The target is the anaerobic ribonucleoside-triphosphate reductase-activating protein from Erysipelotrichaceae.

Target sequence: MAKIRVATLLFDSIVDGPGLRNVLFVQGCSHGCLGCHNPESWDPLGAQAVDTQEIIQRLLEHPTRNLTLSGGEPFEQAEALVDIVKELKKHQFNLWSYSGYTYERLLEGSPAQKELLSYLDVLVDGPFILAKRSLSLLYRGSTNQRLIDLNATRQQKETIFFQPDISRVPAKQNLYI

Starting binder sequence: GFSELFKLIFYGRHSERQKILANKLKDALLENPNASLDEQVKLFKELLKEYGYEASDDQVKEMIEFIKSALQ

The predicted pose of the binder on its target:
Amino acid sequence: MAKIRVATLLFDSIVDGPGLRNVLFVQGCSHGCLGCHNPESWDPLGAQAVDTQEIIQRLLEHPTRNLTLSGGEPFEQAEALVDIVKELKKHQFNLWSYSGYTYERLLEGSPAQKELLSYLDVLVDGPFILAKRSLSLLYRGSTNQRLIDLNATRQQKETIFFQPDISRVPAKQNLYI
Amino acid sequence: GFSELFKLIFYGRHSERQKILANKLKDALLENPNASLDEQVKLFKELLKEYGYEASDDQVKEMIEFIKSALQ
Repeated sequence: MAKIRVATLLFDSIVDGPGLRNVLFVQGCSHGCLGCHNPESWDPLGAQAVDTQEIIQRLLEHPTRNLTLSGGEPFEQAEALVDIVKELKKHQFNLWSYSGYTYERLLEGSPAQKELLSYLDVLVDGPFILAKRSLSLLYRGSTNQRLIDLNATRQQKETIFFQPDISRVPAKQNLYI
Repeated sequence: GFSELFKLIFYGRHSERQKILANKLKDALLENPNASLDEQVKLFKELLKEYGYEASDDQVKEMIEFIKSALQ
């Protein structure tokens, strides 16, 4: 029975992708990014391991079918996350994930990392780089990070970027400059 | 444009703590559907203060407007 280390589970976030999205914040990250806003997520022993079935059950009990994987580094727990997202795809979930790894690195990753990537609709890739920090980026912390439309990228066999729908962002001069 | 505090909480990629705060602010509106704007402002200021932030009425109204629009 697969186990996962989770920092927290949020329901109906409005800041972790388009629309209302549940967010699974995993615990554990080896990237060590300078200026990281959440260094408490680095130590995998900062949370107890829990059964992936418990996470699935909590997500299915809630009506929202959009999930963002975030927290520490989701792709460092790829085997456990595959168990979760494989089940969620049967229930028509839209899946986003953050990663400090680049898309190109993940294409050459472990079998579990490649499988996890195959279930995702959008990847927000790249490490946080303090020198490139910008508060004006939608869903990103630094200008090196990318929003990758994984469905289009797989179909066209070249990296295609996800274009956020700015018209659905609140209209006080649209947050995206 | 939006204040730096607004961007810190609602825009870009932020800490788990800041995302939890954003979610609590959203839930405060959903859980108090009959609250007046003045009551909403007071509630937001208290939540922000719990997280170590001080905010003006205008900054809080900016946040309230954003959340209401996002929930449509």

All structures here were modeled, and the effects on binding are estimates that have not been tested by experiment.

## Mutant 1: R13V

The starting binder was altered by R13V, and its predicted grip on the target stayed as it was. From the loop after the binder's first helix, arginine had rested against target Y98 and R140 and formed a backbone-to-backbone hydrogen bond with R140. Valine made no lasting contact, and neighboring binder G12 lost its backbone bond to target L137. These losses leave the neutral result unexplained. The starting design remained the current lead.

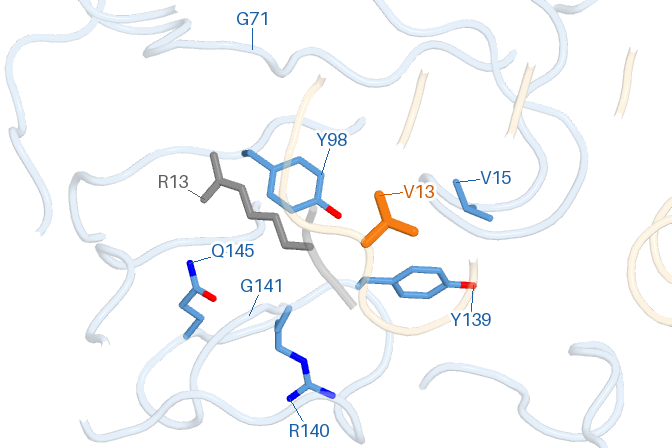
R13V near target Y98, Y139 and R140, with the old side chain in gray, the new one in orange and target residues in blue. Only one of the repeated predictions is pictured each time, with dashes for its possible hydrogen bonds; only those that persist from model to model count as bonds in the text.

## Mutant 2: Y11A

The binder with Y11A was predicted to be comparable to the current lead. The tyrosine in helix 1 had lain along target loop residues S136, L137 and L138, whereas alanine only grazed L135. Elsewhere, the backbone of binder E16 gained a hydrogen bond to target N38. Either the ring contributed little or that bond made up for it. Tyrosine was retained.

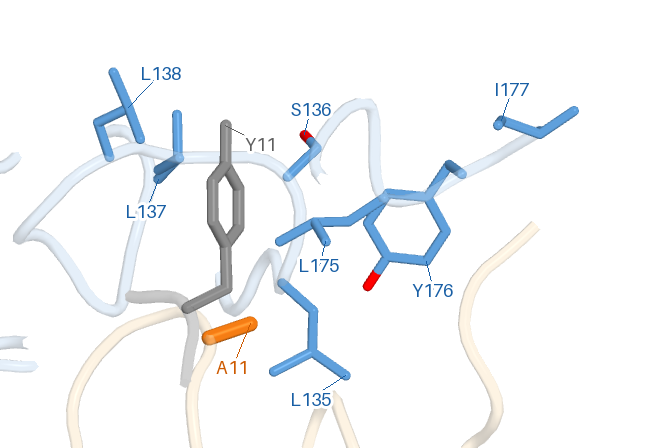
Y11A beside target L135, S136, L137 and L138.

## Mutant 3: K7W

For K7W, the computed verdict on binding was neutral. Lysine in helix 1 had leaned on target L135, and the larger tryptophan also reached S136 and L175. However, binder Y11 lost touch with target S136 and L137, and binder F2 with target K172. The added bulk appeared to trade some contacts for others, and the mutation was not kept.

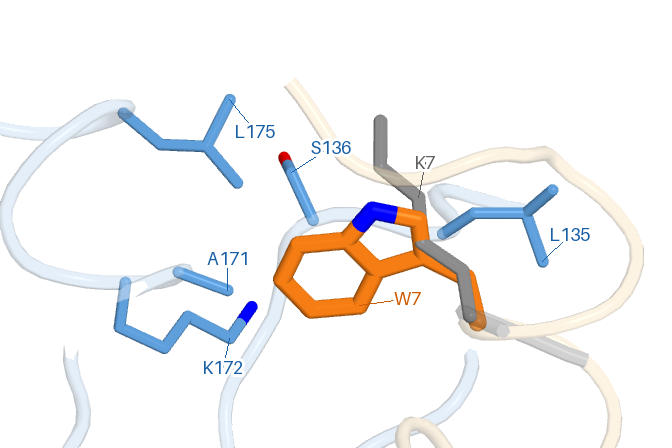
K7W with target L135, S136 and L175.

## Mutant 4: E4Q

With E4Q, the binder was expected to grip the target about as well as before. This helix 1 glutamate had only brushed target L135, and glutamine brushed both L135 and Q173. Removing a charge so near the edge of the interface seemed to matter little. The current lead was unchanged.

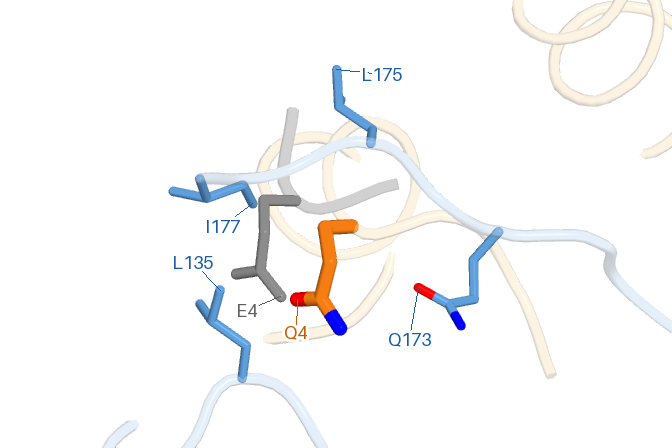
E4Q near target L135 and Q173.

## Mutant 5: E16M

The models suggested that the E16M mutant bound more strongly than the current lead. Glutamate in helix 2 had sat against T8 and F25 on the target's strands. Methionine kept those contacts, extended to A7 and gained a hydrogen bond from its backbone to target N38. Binder Y11 also reached target V169, while binder F2 and S15 parted from target K172 and N38, respectively.

A flexible, nonpolar side chain probably suited this patch better than a carboxylate, which is costly to strip of water beside an aromatic ring. E16M became the current lead.

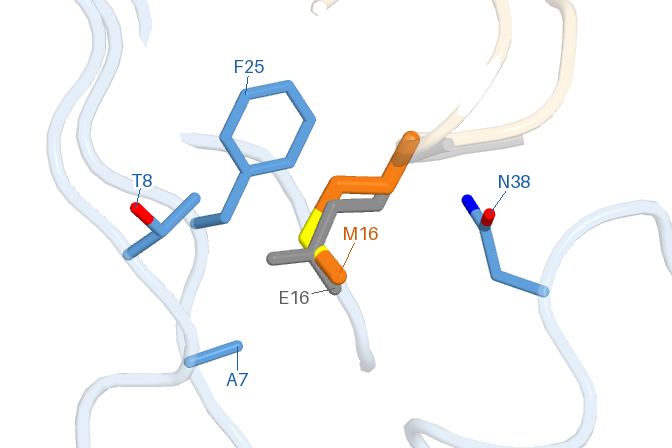
E16M among target A7, T8, F25 and N38.

## Mutant 6: L71Y

Introducing L71Y loosened the binder's predicted grip. Leucine at the end of helix 4 had made glancing contact with target I14 and L20. Tyrosine settled against L20 alone, and binder Y11 lost target V169. The larger, more polar ring may have fitted this aliphatic patch less well, although the contacts gave no clear cause. Leucine stayed.

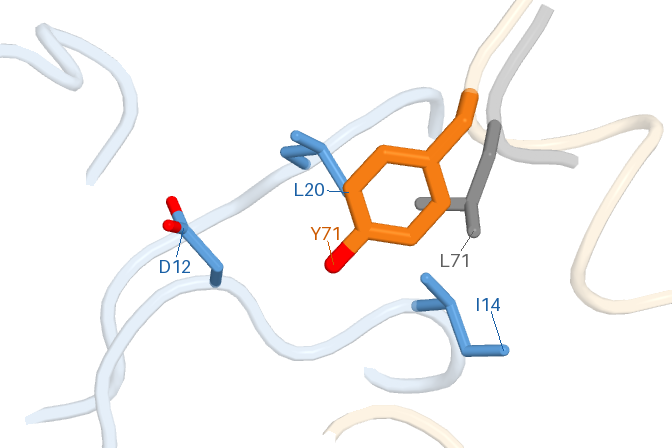
L71Y near target D12, I14 and L20.

## Mutant 7: E65N

The binder carrying E65N was comparable to the current lead in predicted binding. Glutamate in helix 4 had no persistent partner on the target, and asparagine only skimmed target L175. Binder Y11 again lost target V169, this time without a penalty, which made that loss an unlikely explanation for the L71Y result. E65N was not carried forward.

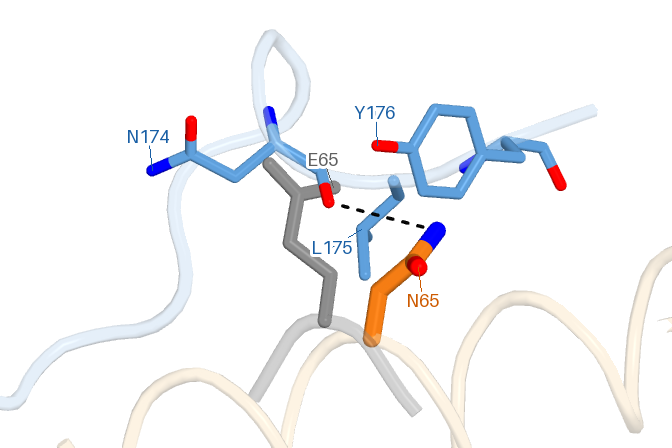
E65N near target N174, L175 and Y176.

## Mutant 8: K26Y

For K26Y, the predicted effect on binding was unfavorable. Lysine in helix 2 had donated hydrogen bonds to the backbone of target F11 and D12 while lying against D12 and I14. Tyrosine touched target I14 and L20 but made none of those bonds. Binder F10 and H14 picked up contacts, while binder M16 lost target A7 and binder A70 lost target I14.

A lysine amine on its long tether is well suited to exposed backbone carbonyls, and the new contacts apparently could not replace that interaction. The E16M design remained the current lead.

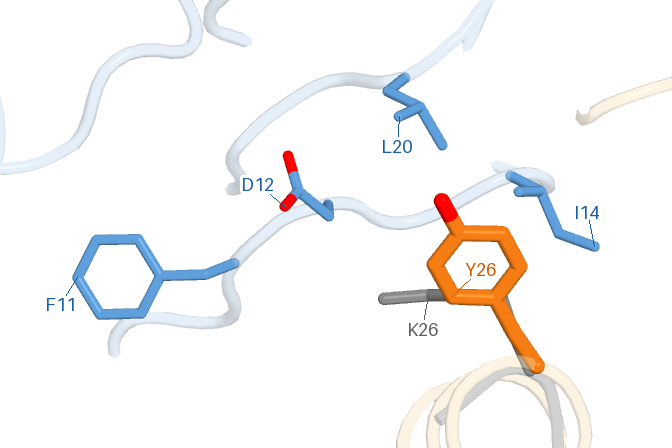
K26Y with target F11, D12, I14 and L20.

## Mutant 9: R13H

With R13H, the binder was predicted to grip the target better. In the current lead, this loop arginine had touched target H37, Y98 and R140. Histidine gave up H37 and Y98, nestled against R140 and G141, and preserved the backbone-to-backbone hydrogen bond with R140.

A compact, largely uncharged ring may have sat more comfortably beside the target's arginine. Valine had also removed the positive charge, but it had lost the backbone bond and brought no benefit, so holding the loop in place may have mattered too. The current lead became R13H+E16M.

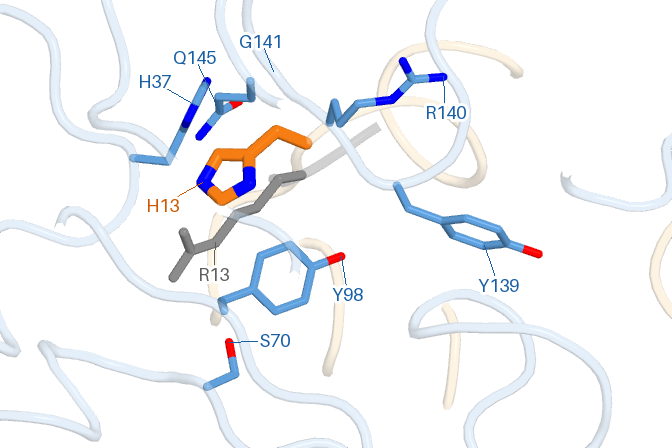
R13H near target H37, Y98, R140 and G141.

## Mutant 10: F10Y

The F10Y mutant appeared, in the models, to bind less strongly than the current lead. Phenylalanine in helix 1 had rested on target V15, whereas tyrosine only grazed V15 and Q173. Binder H13 lost its backbone bond to target R140, and binder Y11 exchanged target L175 for L135. The added hydroxyl probably disturbed a nonpolar contact and, with it, the nearby binder loop. Phenylalanine was retained.

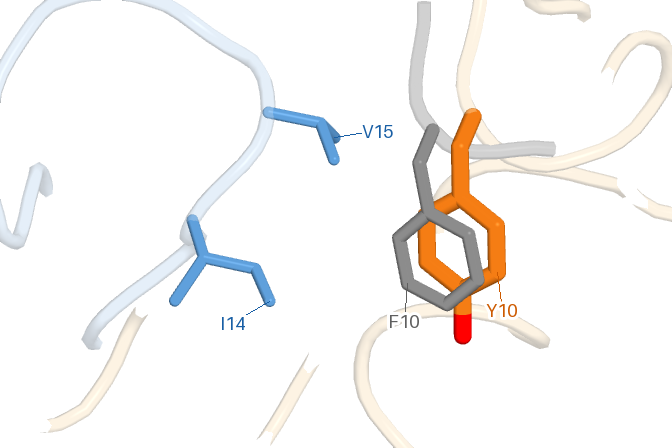
F10Y beside target I14 and V15.

## Mutant 11: K26V

The K26V mutation greatly loosened the binder's predicted grip. Valine still touched target I14, but it lost the lysine's contact with D12 and the hydrogen bonds to the backbone of F11 and D12. Binder Y11 shifted from target L175 to S136.

Both replacements at binder position 26 had removed the same bonds and both had suffered, which pointed to the lysine's amine as the important feature. Valine may have fared worse than tyrosine because it covered less of the target and is less favorable in a helix. Lysine stayed.

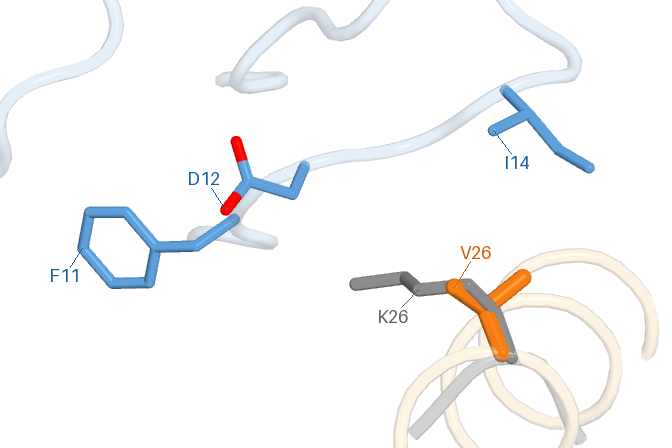
K26V with target F11, D12 and I14.

## Mutant 12: E4Y

The binder with E4Y matched the current lead in expected binding. Tyrosine turned the glutamate's slight touch on target L135 into a firmer contact, while binder Y11 gained target S136 and L137 and lost L175. Together with E4Q, this suggested a tolerant peripheral position where neither charge nor extra surface counted for much. The mutation was set aside.

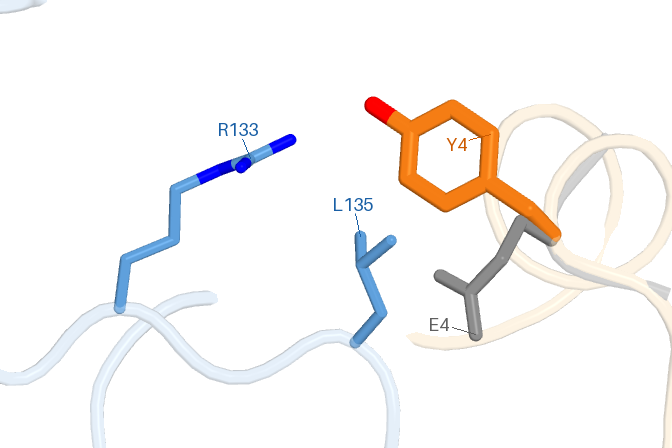
E4Y near target R133 and L135.

## Mutant 13: K19R

For K19R, the computed verdict was favorable. Lysine in helix 2 had formed a salt bridge with target D16 and lain against F25. Arginine preserved both interactions and added a hydrogen bond to S70 on a target strand. Binder Y11 also gained contact with target S136.

Arginine's longer reach and broad guanidinium group likely let it engage the aspartate and the serine at once. The current lead became R13H+E16M+K19R.

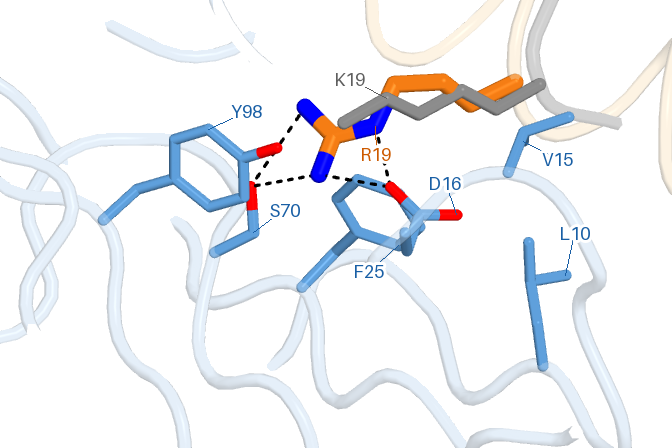
K19R with target D16, F25 and S70.

## Mutant 14: F2L

With F2L, the modeled grip on the target was about the same. Near the binder's N-terminus, phenylalanine had rested on target P170, while leucine only brushed K172. The ring's contact had already come and gone in earlier models, consistent with a mobile end that contributed little. F2L was not kept.

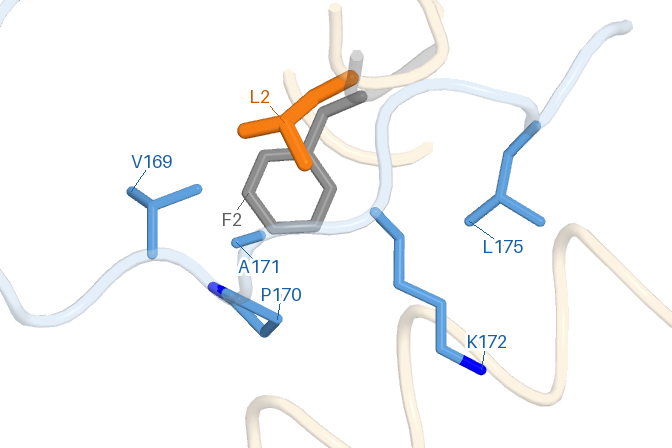
F2L near target P170, A171 and K172.

## Mutant 15: N23F

The N23F mutant was predicted to bind far less strongly than the current lead. Asparagine in helix 2 had touched target L10 and hydrogen-bonded to the backbone of F11. Phenylalanine spread across target L10, F11, D12 and S13 but could not make that bond. Binder F10 gained target I14, and binder H13 gained target H37.

Along helix 2, however, binder M16 lost target A7, R19 lost its bond to target S70, and I20 lost target L10. The bulky ring seemed to have pushed the helix out of its seat, so asparagine was retained.

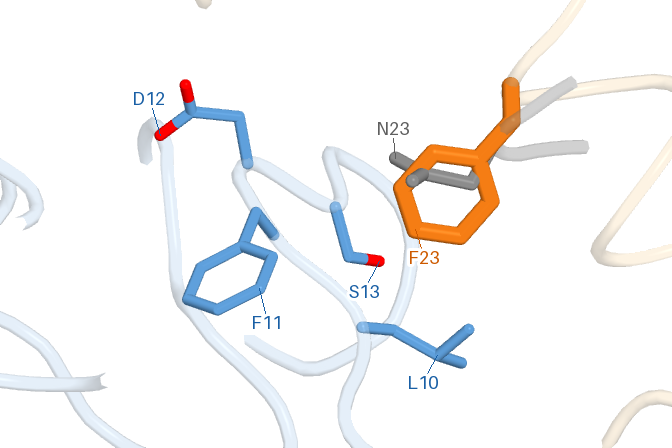
N23F against target L10, F11, D12 and S13.

## Mutant 16: L8H

Changing the binder by L8H weakened its predicted hold. Leucine in helix 1 had lightly touched target R133 and L135. Histidine kept no regular contact, and binder Y11 lost target S136. Such small changes did not readily explain the result, although histidine may have supported the helix less well than leucine. The current lead stood.

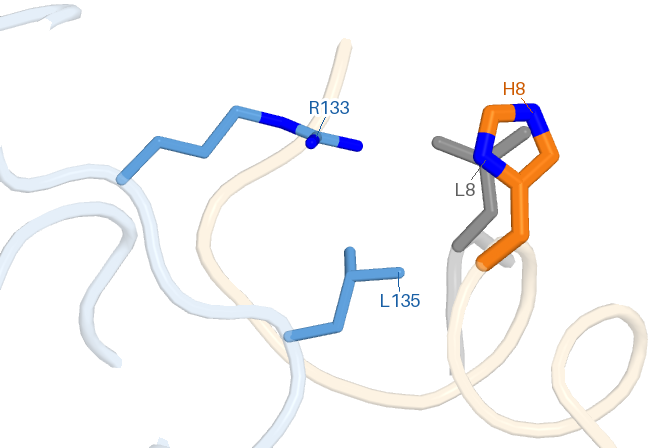
L8H near target R133 and L135.

## Mutant 17: H14D

The binder with H14D was predicted to be stronger than the current lead. This loop histidine had no consistent contact with the target. Aspartate formed a salt bridge with target R133, hydrogen-bonded to H37, sat against H37 and F128, and bonded through its backbone to N38. Next door, binder H13 gained hydrogen bonds to the backbone of target L137 and Y139, and binder Y11 reached target L135.

A short acidic side chain appeared to complement this polar, basic site and to settle the binder loop. Binder N23 lost its bond to target F11 despite the overall gain, suggesting that N23F had suffered more from bulk than from losing that bond. H14D was carried forward.

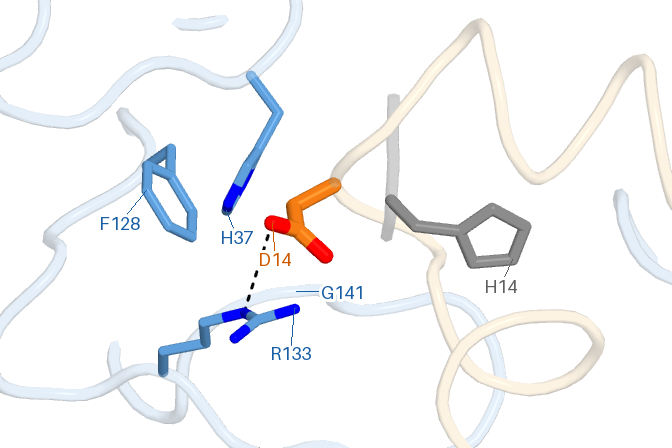
H14D with target H37, F128 and R133.

## The resulting design

The best design was R13H+H14D+E16M+K19R. Its predicted binding was far better than that of the starting binder, and its interface was modeled with confidence.

Final binder sequence: GFSELFKLIFYGHDSMRQRILANKLKDALLENPNASLDEQVKLFKELLKEYGYEASDDQVKEMIEFIKSALQ

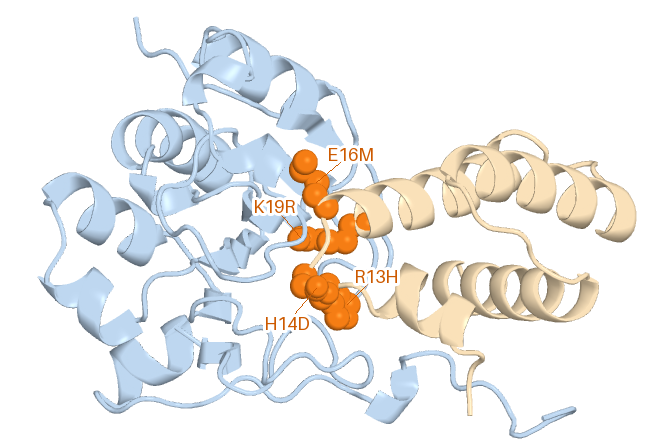
The whole final complex, with the target in pale blue, the binder in pale orange and the side chains that differ from the start as orange spheres.

## What this target wants from a binder

The predictions favored an interface carried by the binder's loop at positions 13 and 14 and the following face of helix 2. In the loop, they favored histidine at 13, bonding to the target backbone at V15, L137 and Y139, and aspartate at 14, facing target R133 and H37. Along the helix, they favored nonpolar methionine at 16 against target A7 and F25, arginine at 19 between target D16 and S70, a small residue such as asparagine at 23, and lysine at 26 to bond with the backbone of target F11 and D12.

Around this core, the models preferred binder F10 on target V15 and leucine at binder positions 8 and 71. Binder F66, I67 and A70 lay against target I14 but were never varied. Binder positions 2, 4, 7, 11 and 65 tolerated the mutations tried without any predicted gain.

The predictions argued most strongly against a bulky ring at binder position 23 and against giving up binder K26, especially for a short hydrophobic residue. They also disfavored more polar rings at binder positions 8, 10 and 71. Across these mutants, they rewarded matching each side chain's chemistry to its partners more than simply covering more of the target.